How can a small binding domain grip a surface where greasy side chains lie among charges of both signs? This site on the chaperone protein DnaJ from Alphaproteobacteria poses that problem. Its strands and adjoining loops mix leucine and valine, which are best hidden from water, with arginine, glutamate and aspartate, which need either water or a polar partner.

The target sequence, possibly a single domain of the protein, is: MAVPFLDAARGAKMPITLPDGAKLEVQIPPGASDGQTLRLRGKGAAGIGGAPAGDALITLTVRAHPTFRREGNDILTVLPIGIDEAVLGAKVEAPTIDGPVSLTIPKGASSGRVLRLRGRGVQPHGAKERGDQRIELRIVMPAKIDPELEAFMEEWRKTHAHDPRKGGRT

The binder is a nanobody that starts as: QLQLVESGGGLVQAGGSMRLSCAASRNFFGYTMGWHRQAPGKQRELVAKIWAGFPSYADSVKGRFTISRDNTKNTVYLQMNSLKVEDTAVYYCAAYDYHTRQRYWGQGTQVTVSS

Structure prediction before any mutation:
Amino acid sequence: MAVPFLDAARGAKMPITLPDGAKLEVQIPPGASDGQTLRLRGKGAAGIGGAPAGDALITLTVRAHPTFRREGNDILTVLPIGIDEAVLGAKVEAPTIDGPVSLTIPKGASSGRVLRLRGRGVQPHGAKERGDQRIELRIVMPAKIDPELEAFMEEWRKTHAHDPRKGGRT
Amino acid sequence: QLQLVESGGGLVQAGGSMRLSCAASRNFFGYTMGWHRQAPGKQRELVAKIWAGFPSYADSVKGRFTISRDNTKNTVYLQMNSLKVEDTAVYYCAAYDYHTRQRYWGQGTQVTVSS
């Protein structure tokens, strides 16, 4: 049974048609995992001689999401940020499974910096706490380097030694 | 097709360290890269995986093994410390395309831990 990522993460009711043609509504529990098997009591094969029907087993296949991935109870996201946002810091809109939230980008953030949104993951039944969302920042250059930026960087580098490849190699 | 080649395996004494490398034939951005192992008579099992900058480990190797990637060299590494005889296996590099559910395997490299 294929389940959209967000429905598996948040829980949902989904219609199914059993092999015998019966239509019923399945409750997808919150935090359902890819490959998880749901047991539908009494929805299997009919019992002999009026005995109750056995159980049906449904294996979930969670569809990929373009923005979110799941690891345990955490949600993983790669968030692009601009060079200006990395240098200056910024408040940006970050996606979560419950909609966008404000996220503060710290001044001077490098690519690979991981920020944590506490409580924005999933909580399967029996879990004591909801997982978090972990966001890896990725600096993305402008599509085009305009002449103003180029001229600024030419002047800036004349008096600012910065060698990201020298540290730890000498 | 994405091709994976492992290297760095061999014989090591218990308590020692070893680093495995997996070279990919092209960049593996978007893939979940991983290491699996198969001991004689056992099924292949996940050891470690990494997507973007997010590593994940099997409980049996947490704190001893570190997975990392170098996107400029299209290479994934497995640093194995405090090796145990139980870590003896053929180690396979894997790439997983989450959207298509396709998995690509390397040929494997033998790691043997002697007591």

Residues are numbered sequentially along each chain, without an antibody numbering scheme. All structures and outcomes here are computed rather than measured, and real molecules may behave differently. Each mutant is compared with the parent sequence, meaning the best design up to that point.

Problem: The binder's Tyr98, in CDR3, rests against the target's Ala64 and Arg69. What does Y98D do?

Solution: It is predicted to strengthen binding, and the mutant becomes the parent sequence. Asp98 forms a salt bridge with Arg69, while hydrogen bonds are lost from the binder's Gly30 backbone to Arg69 and from its Arg101 to the target's Val62 backbone. The gain may come from the charge pair, from removing a bulky ring, or both.

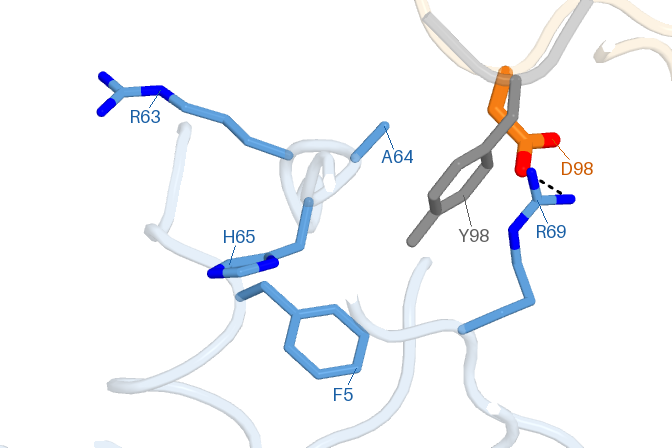
Y98D is shown with the old side chain in gray, the new one in orange, and target residues including Ala64 and Arg69 in blue. In every panel, a dashed line is a polar contact in that particular model; the discussion ignores those that don't recur across predictions.

Problem: Lys49, in the binder's CDR2, makes a salt bridge with the target's Glu71. How does K49H fare?

Solution: Binding is predicted to weaken sharply, and the substitution is dropped. The mutant cannot be placed reliably on the target, so its contacts are unknown. Histidine is shorter than lysine and mostly neutral, which probably costs it the pairing with Glu71.

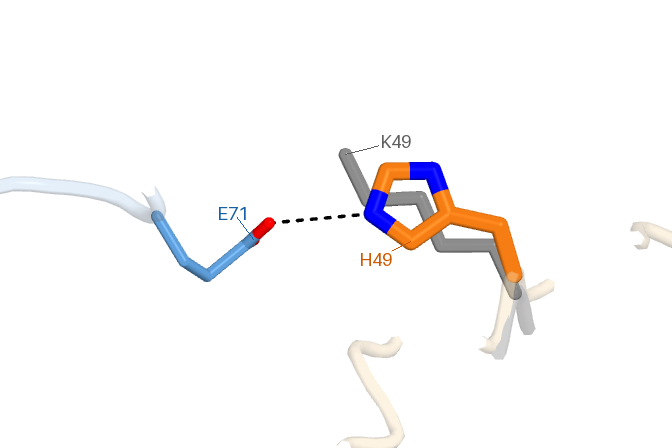
K49H is shown beside the target's Glu71.

Problem: Phe54, also in CDR2, lies across the target's strands, touching Leu76, Thr77, Val114, Arg134, Ile135 and Glu136. What follows from F54W?

Solution: This mutant is predicted to weaken binding greatly, so Phe54 stays. No dependable complex emerges. Tryptophan is aromatic too, but its double ring may be too large for the space that phenylalanine occupies.

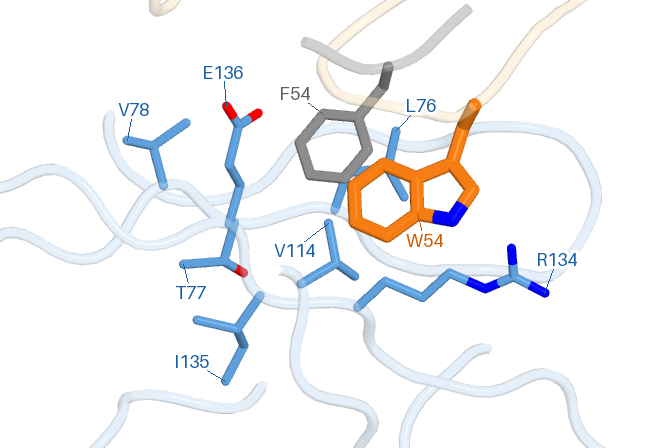
F54W appears among target residues including Leu76, Val114 and Arg134.

Problem: In the binder, Phe29 of CDR1 leans on the target's Arg138, while Thr100 of CDR3 has no lasting contact. What is the effect of F29Y+T100K?

Solution: Predicted binding is essentially unchanged, and neither substitution is kept. Tyr29 still lies against Arg138 and adds a hydrogen bond to it, while Lys100 finds no regular partner. An exposed hydrogen bond often gains little because it replaces one to water, which may apply here.

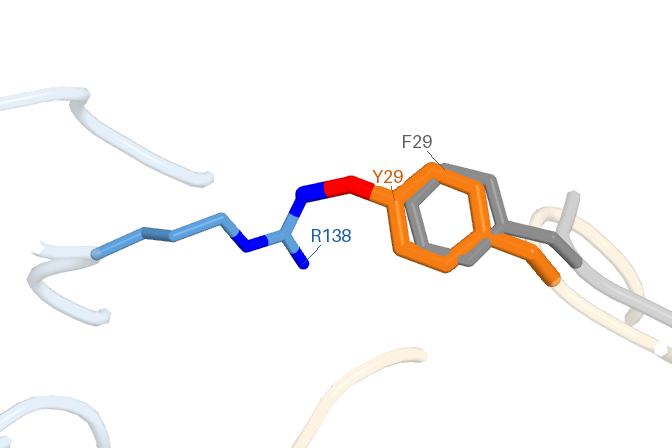
F29Y is drawn with the target's Arg138.

Problem: Trp51 of CDR2 covers the target's Arg69, Leu76 and Val78. What happens with W51Q?

Solution: A large weakening is predicted, and the parent sequence stands. The mutant has no trustworthy bound arrangement. An indole ring can both shield aliphatic side chains and lie against an arginine, and the smaller, polar glutamine presumably does neither well.

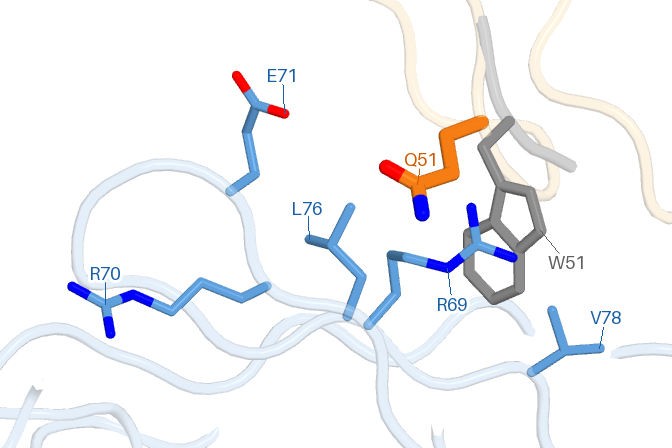
W51Q is laid onto the parent's pose near the target's Arg69, Leu76 and Val78.

Problem: The backbone of Gly53, in CDR2, is hydrogen bonded to the target's Glu136. How does the design respond to G53H?

Solution: The substitution is predicted to weaken binding severely and is discarded. The binder's position becomes uncertain. A side chain here may crowd Glu136, or the loop may need a backbone shape that only glycine adopts easily.

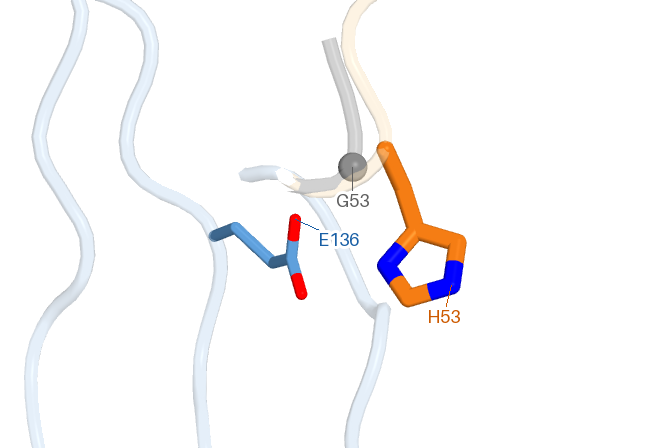
G53H is shown next to the target's Glu136.

Problem: The binder's Phe29 still sits against the target's Arg138. What does F29E bring?

Solution: It is predicted to strengthen binding, so Glu29 enters the parent sequence. The new side chain only grazes Arg138 and forms no salt bridge, so the contacts do not explain the gain. A longer-range attraction between the opposite charges is one possibility.

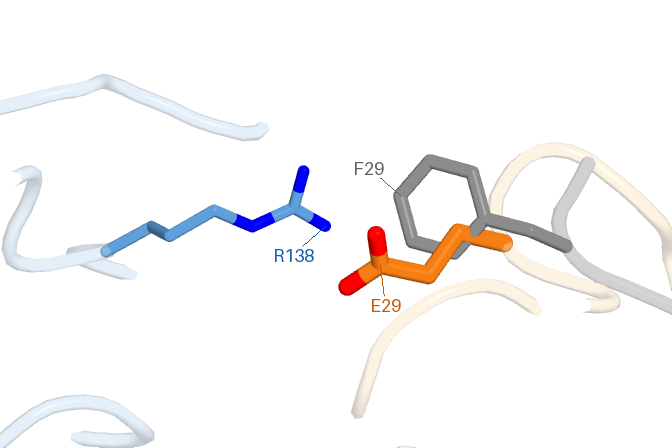
F29E is pictured with the target's Arg138.

Problem: In CDR3, Asp98 pairs with the target's Arg69, and His99 touches the target's Ala64. What comes of D98W+H99Q?

Solution: Together they are predicted to weaken binding markedly, and both are rejected. There is no reliable structure to inspect. Tryptophan may be too bulky at position 98, but its effect cannot be separated from the loss of His99.

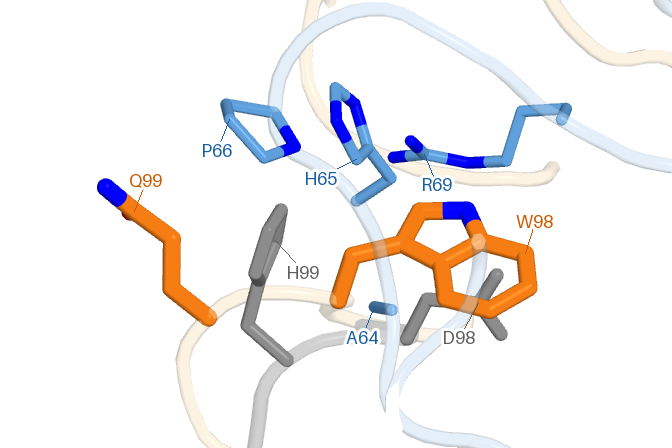
D98W+H99Q is laid onto the parent's pose beside the target's Ala64, His65, Pro66 and Arg69.

Problem: The binder's Phe54 contacts the target patch around Leu76, Val114 and Arg134. How does F54D compare?

Solution: Predicted binding weakens greatly, and phenylalanine is retained. The mutant finds no convincing placement. Although aspartate could in principle pair with Arg134, it removes the ring and puts a charge beside nonpolar side chains, which is likely to be costly.

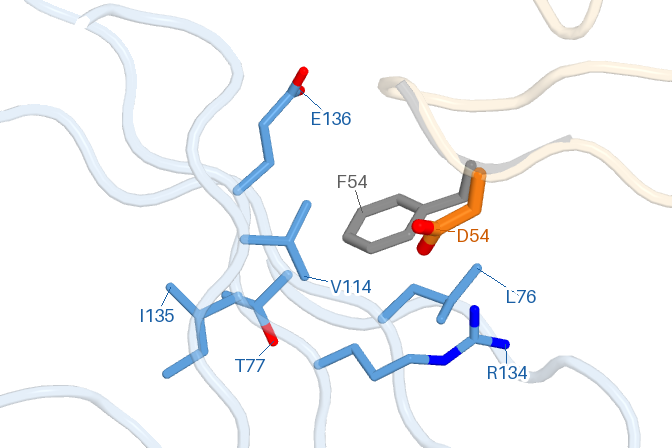
F54D is overlaid on the parent's pose near the target's Leu76, Val114 and Arg134.

Problem: Arg101 of CDR3 forms a salt bridge with Asp34, in a loop of the target. What does R101L do?

Solution: It is predicted to weaken binding by a wide margin, so Arg101 remains. How the mutant would sit is unclear. Leucine offers a hydrocarbon surface but no charge, suggesting that the link to Asp34 matters.

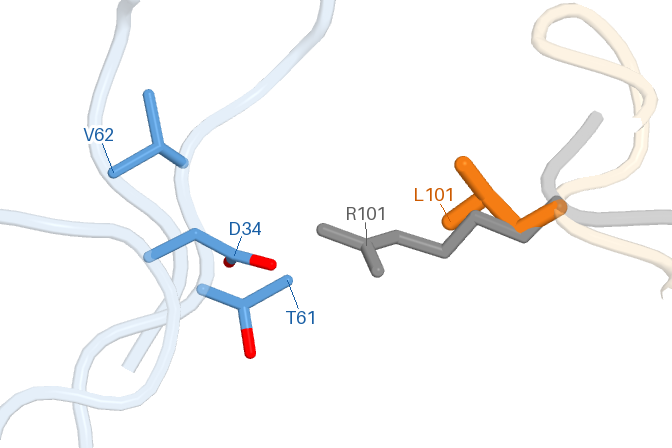
R101L is shown with the target's Asp34, Thr61 and Val62.

Problem: Gly30 of CDR1 only brushes the target's Arg69, with which the binder's Asp98 makes its salt bridge. What is the result of G30I+D98A?

Solution: The pair is predicted to strengthen binding, and both substitutions join the parent sequence. Ile30 makes only slight contact with Arg69, and Ala98 gives up the salt bridge for a light touch on Ala64 and Arg69. Elsewhere, the binder's Ser56 now nestles against the target's Glu71. These contacts do not clearly explain the gain, and neither substitution can be credited alone. The salt bridge is evidently dispensable in this setting, and small size may matter more than charge at position 98.

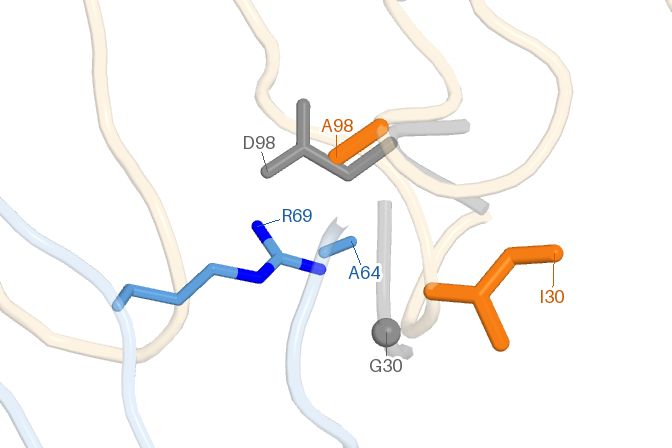
G30I+D98A is drawn with the target's Ala64 and Arg69.

Problem: The binder's Lys49 remains paired with the target's Glu71. What happens with K49E?

Solution: A steep weakening of binding is predicted, and Lys49 is kept. No reliable docking geometry results. Reversing the charge probably turns attraction to Glu71 into repulsion, and like histidine, glutamate cannot supply lysine's long, positive side chain.

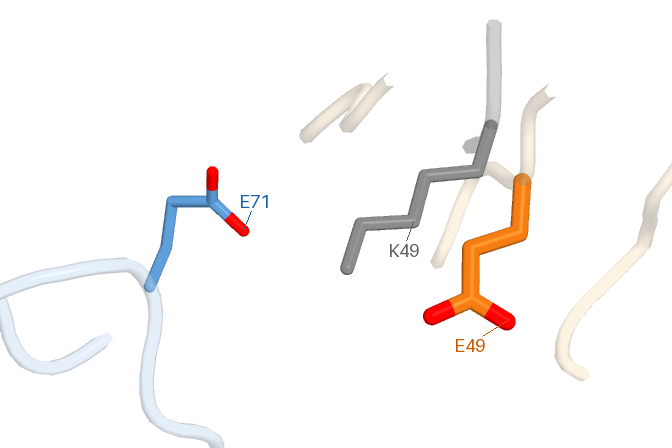
K49E appears beside the target's Glu71.

Problem: The binder's Arg101 now lies against the target's Thr61 as well as pairing with Asp34. How does R101N fare?

Solution: This substitution is predicted to weaken binding substantially and is set aside. Its contacts cannot be assigned with confidence. Asparagine is polar but short and neutral, so this result and that of leucine both suggest a need for arginine's reach and charge.

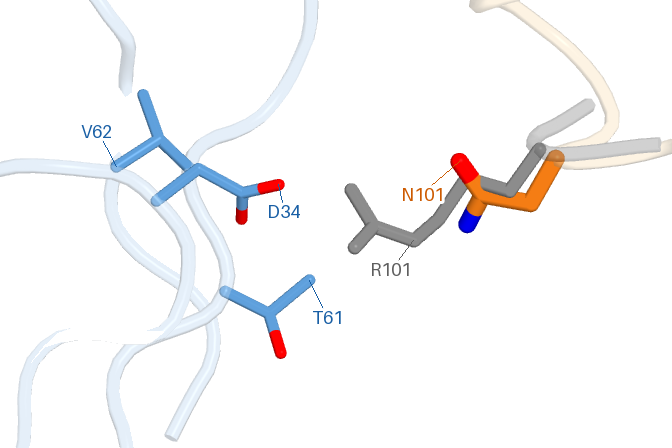
R101N is laid onto the parent's pose near the target's Asp34, Thr61 and Val62.

Problem: The target surface beneath the binder's Phe54 includes Glu136 along with Leu76, Val114 and Arg134. What follows from F54R?

Solution: Binding is predicted to weaken drastically, leaving the parent sequence as it is. The modelled complex is too uncertain to read. Arginine might reach Glu136, but it would also face Arg134 and probably fits the nonpolar patch poorly.

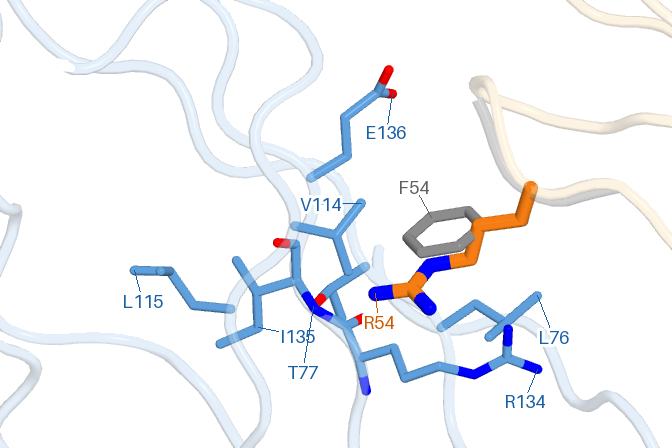
F54R is overlaid on the parent's pose among target residues including Leu76, Val114, Arg134 and Glu136.

Problem: With the binder's Phe54 on that same patch and its His99 against the target's Ala64, what does F54A+H99N do?

Solution: The combination is predicted to weaken binding greatly, and neither change is carried forward. It yields no credible bound structure. Losing the phenyl ring is a plausible cause, given the other substitutions at position 54, though H99N may contribute.

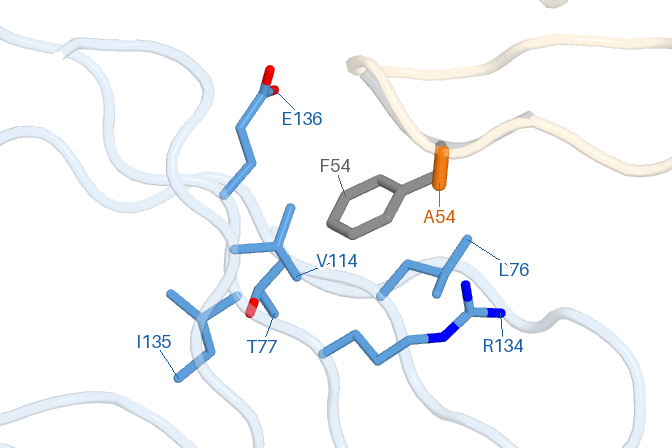
F54A is laid onto the parent's pose near the target's Leu76, Val114 and Ile135.

Problem: Ser56 of CDR2 touches the target's Glu71 and is hydrogen bonded to it. What is the effect of S56H?

Solution: Binding is predicted to stay about the same, and the parent sequence keeps serine. His56 preserves both the hydrogen bond and the close contact with Glu71. The position appears to have room for a larger side chain that does the same job.

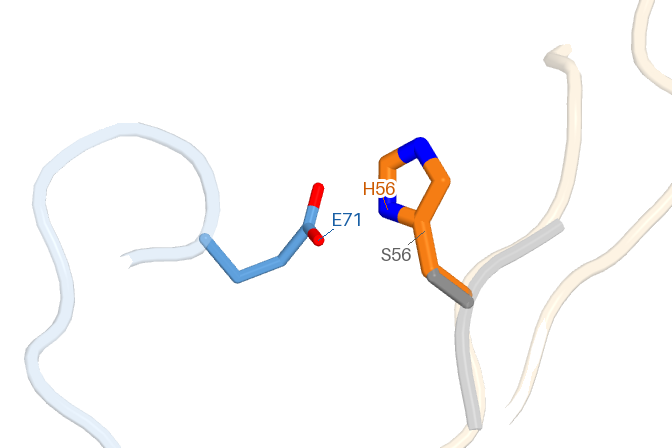
S56H is shown with the target's Glu71.

Problem: The binder's Glu29 now has no persistent contact, while its Lys49 holds the salt bridge to the target's Glu71. What comes of E29W+K49Y?

Solution: This mutant is predicted to weaken binding sharply and is not adopted. Its placement on the target is unresolved. Loss of the salt bridge would agree with the other Lys49 mutants, but a cost from Trp29 cannot be excluded.

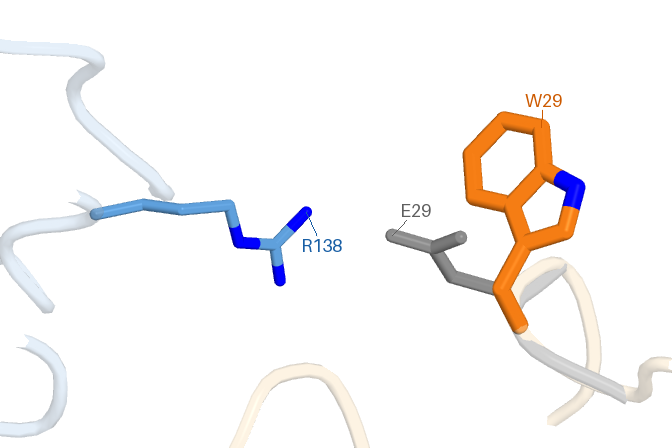
E29W is overlaid on the parent's pose beside the target's Arg138.

The best design of the series carries F29E+G30I+Y98A relative to the start. It is predicted to bind far more strongly than the starting nanobody, with moderate confidence in its modelled interface.

Its sequence is: QLQLVESGGGLVQAGGSMRLSCAASRNFEIYTMGWHRQAPGKQRELVAKIWAGFPSYADSVKGRFTISRDNTKNTVYLQMNSLKVEDTAVYYCAAYDAHTRQRYWGQGTQVTVSS

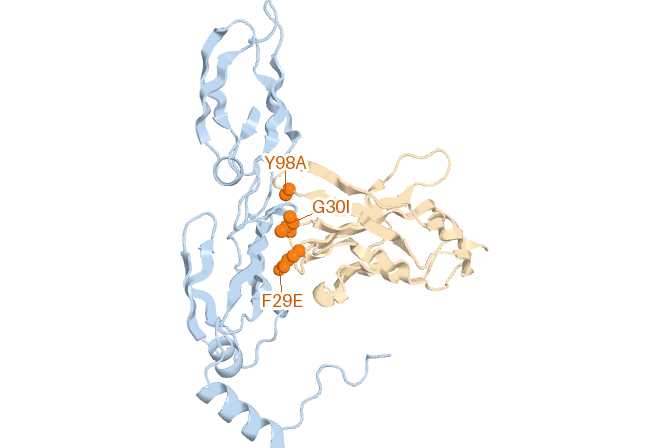
The whole final complex is shown with the target in pale blue, the binder in pale orange, and the side chains that differ from the start as orange spheres.

For this target, the predictions favor a binder with an aromatic core in CDR2, supported by salt bridges. Trp51 covers the target's Arg69, Leu76 and Val78, while Phe54 fits the patch around Leu76, Val114 and Ile135, where a larger ring or a charge of either sign does poorly. Between these rings, position 53 is best left as glycine, with its backbone bonded to the target's Glu136. Long, positive side chains are favored at binder positions 49 and 101, with lysine meeting the target's Glu71 and arginine its Asp34.

Other binder positions allow more choice. Serine or histidine at 56 can hydrogen bond to Glu71, and glutamate is preferred to phenylalanine at 29 despite making little contact. A small residue seems to suit 98, with alanine doing best in the company of Ile30. His99 rests on the target's Ala64, but it is never changed alone, so its importance remains open. The predictions argue against removing or reversing the positive charges at 49 and 101, replacing the rings at 51 and 54, or adding bulk at 53.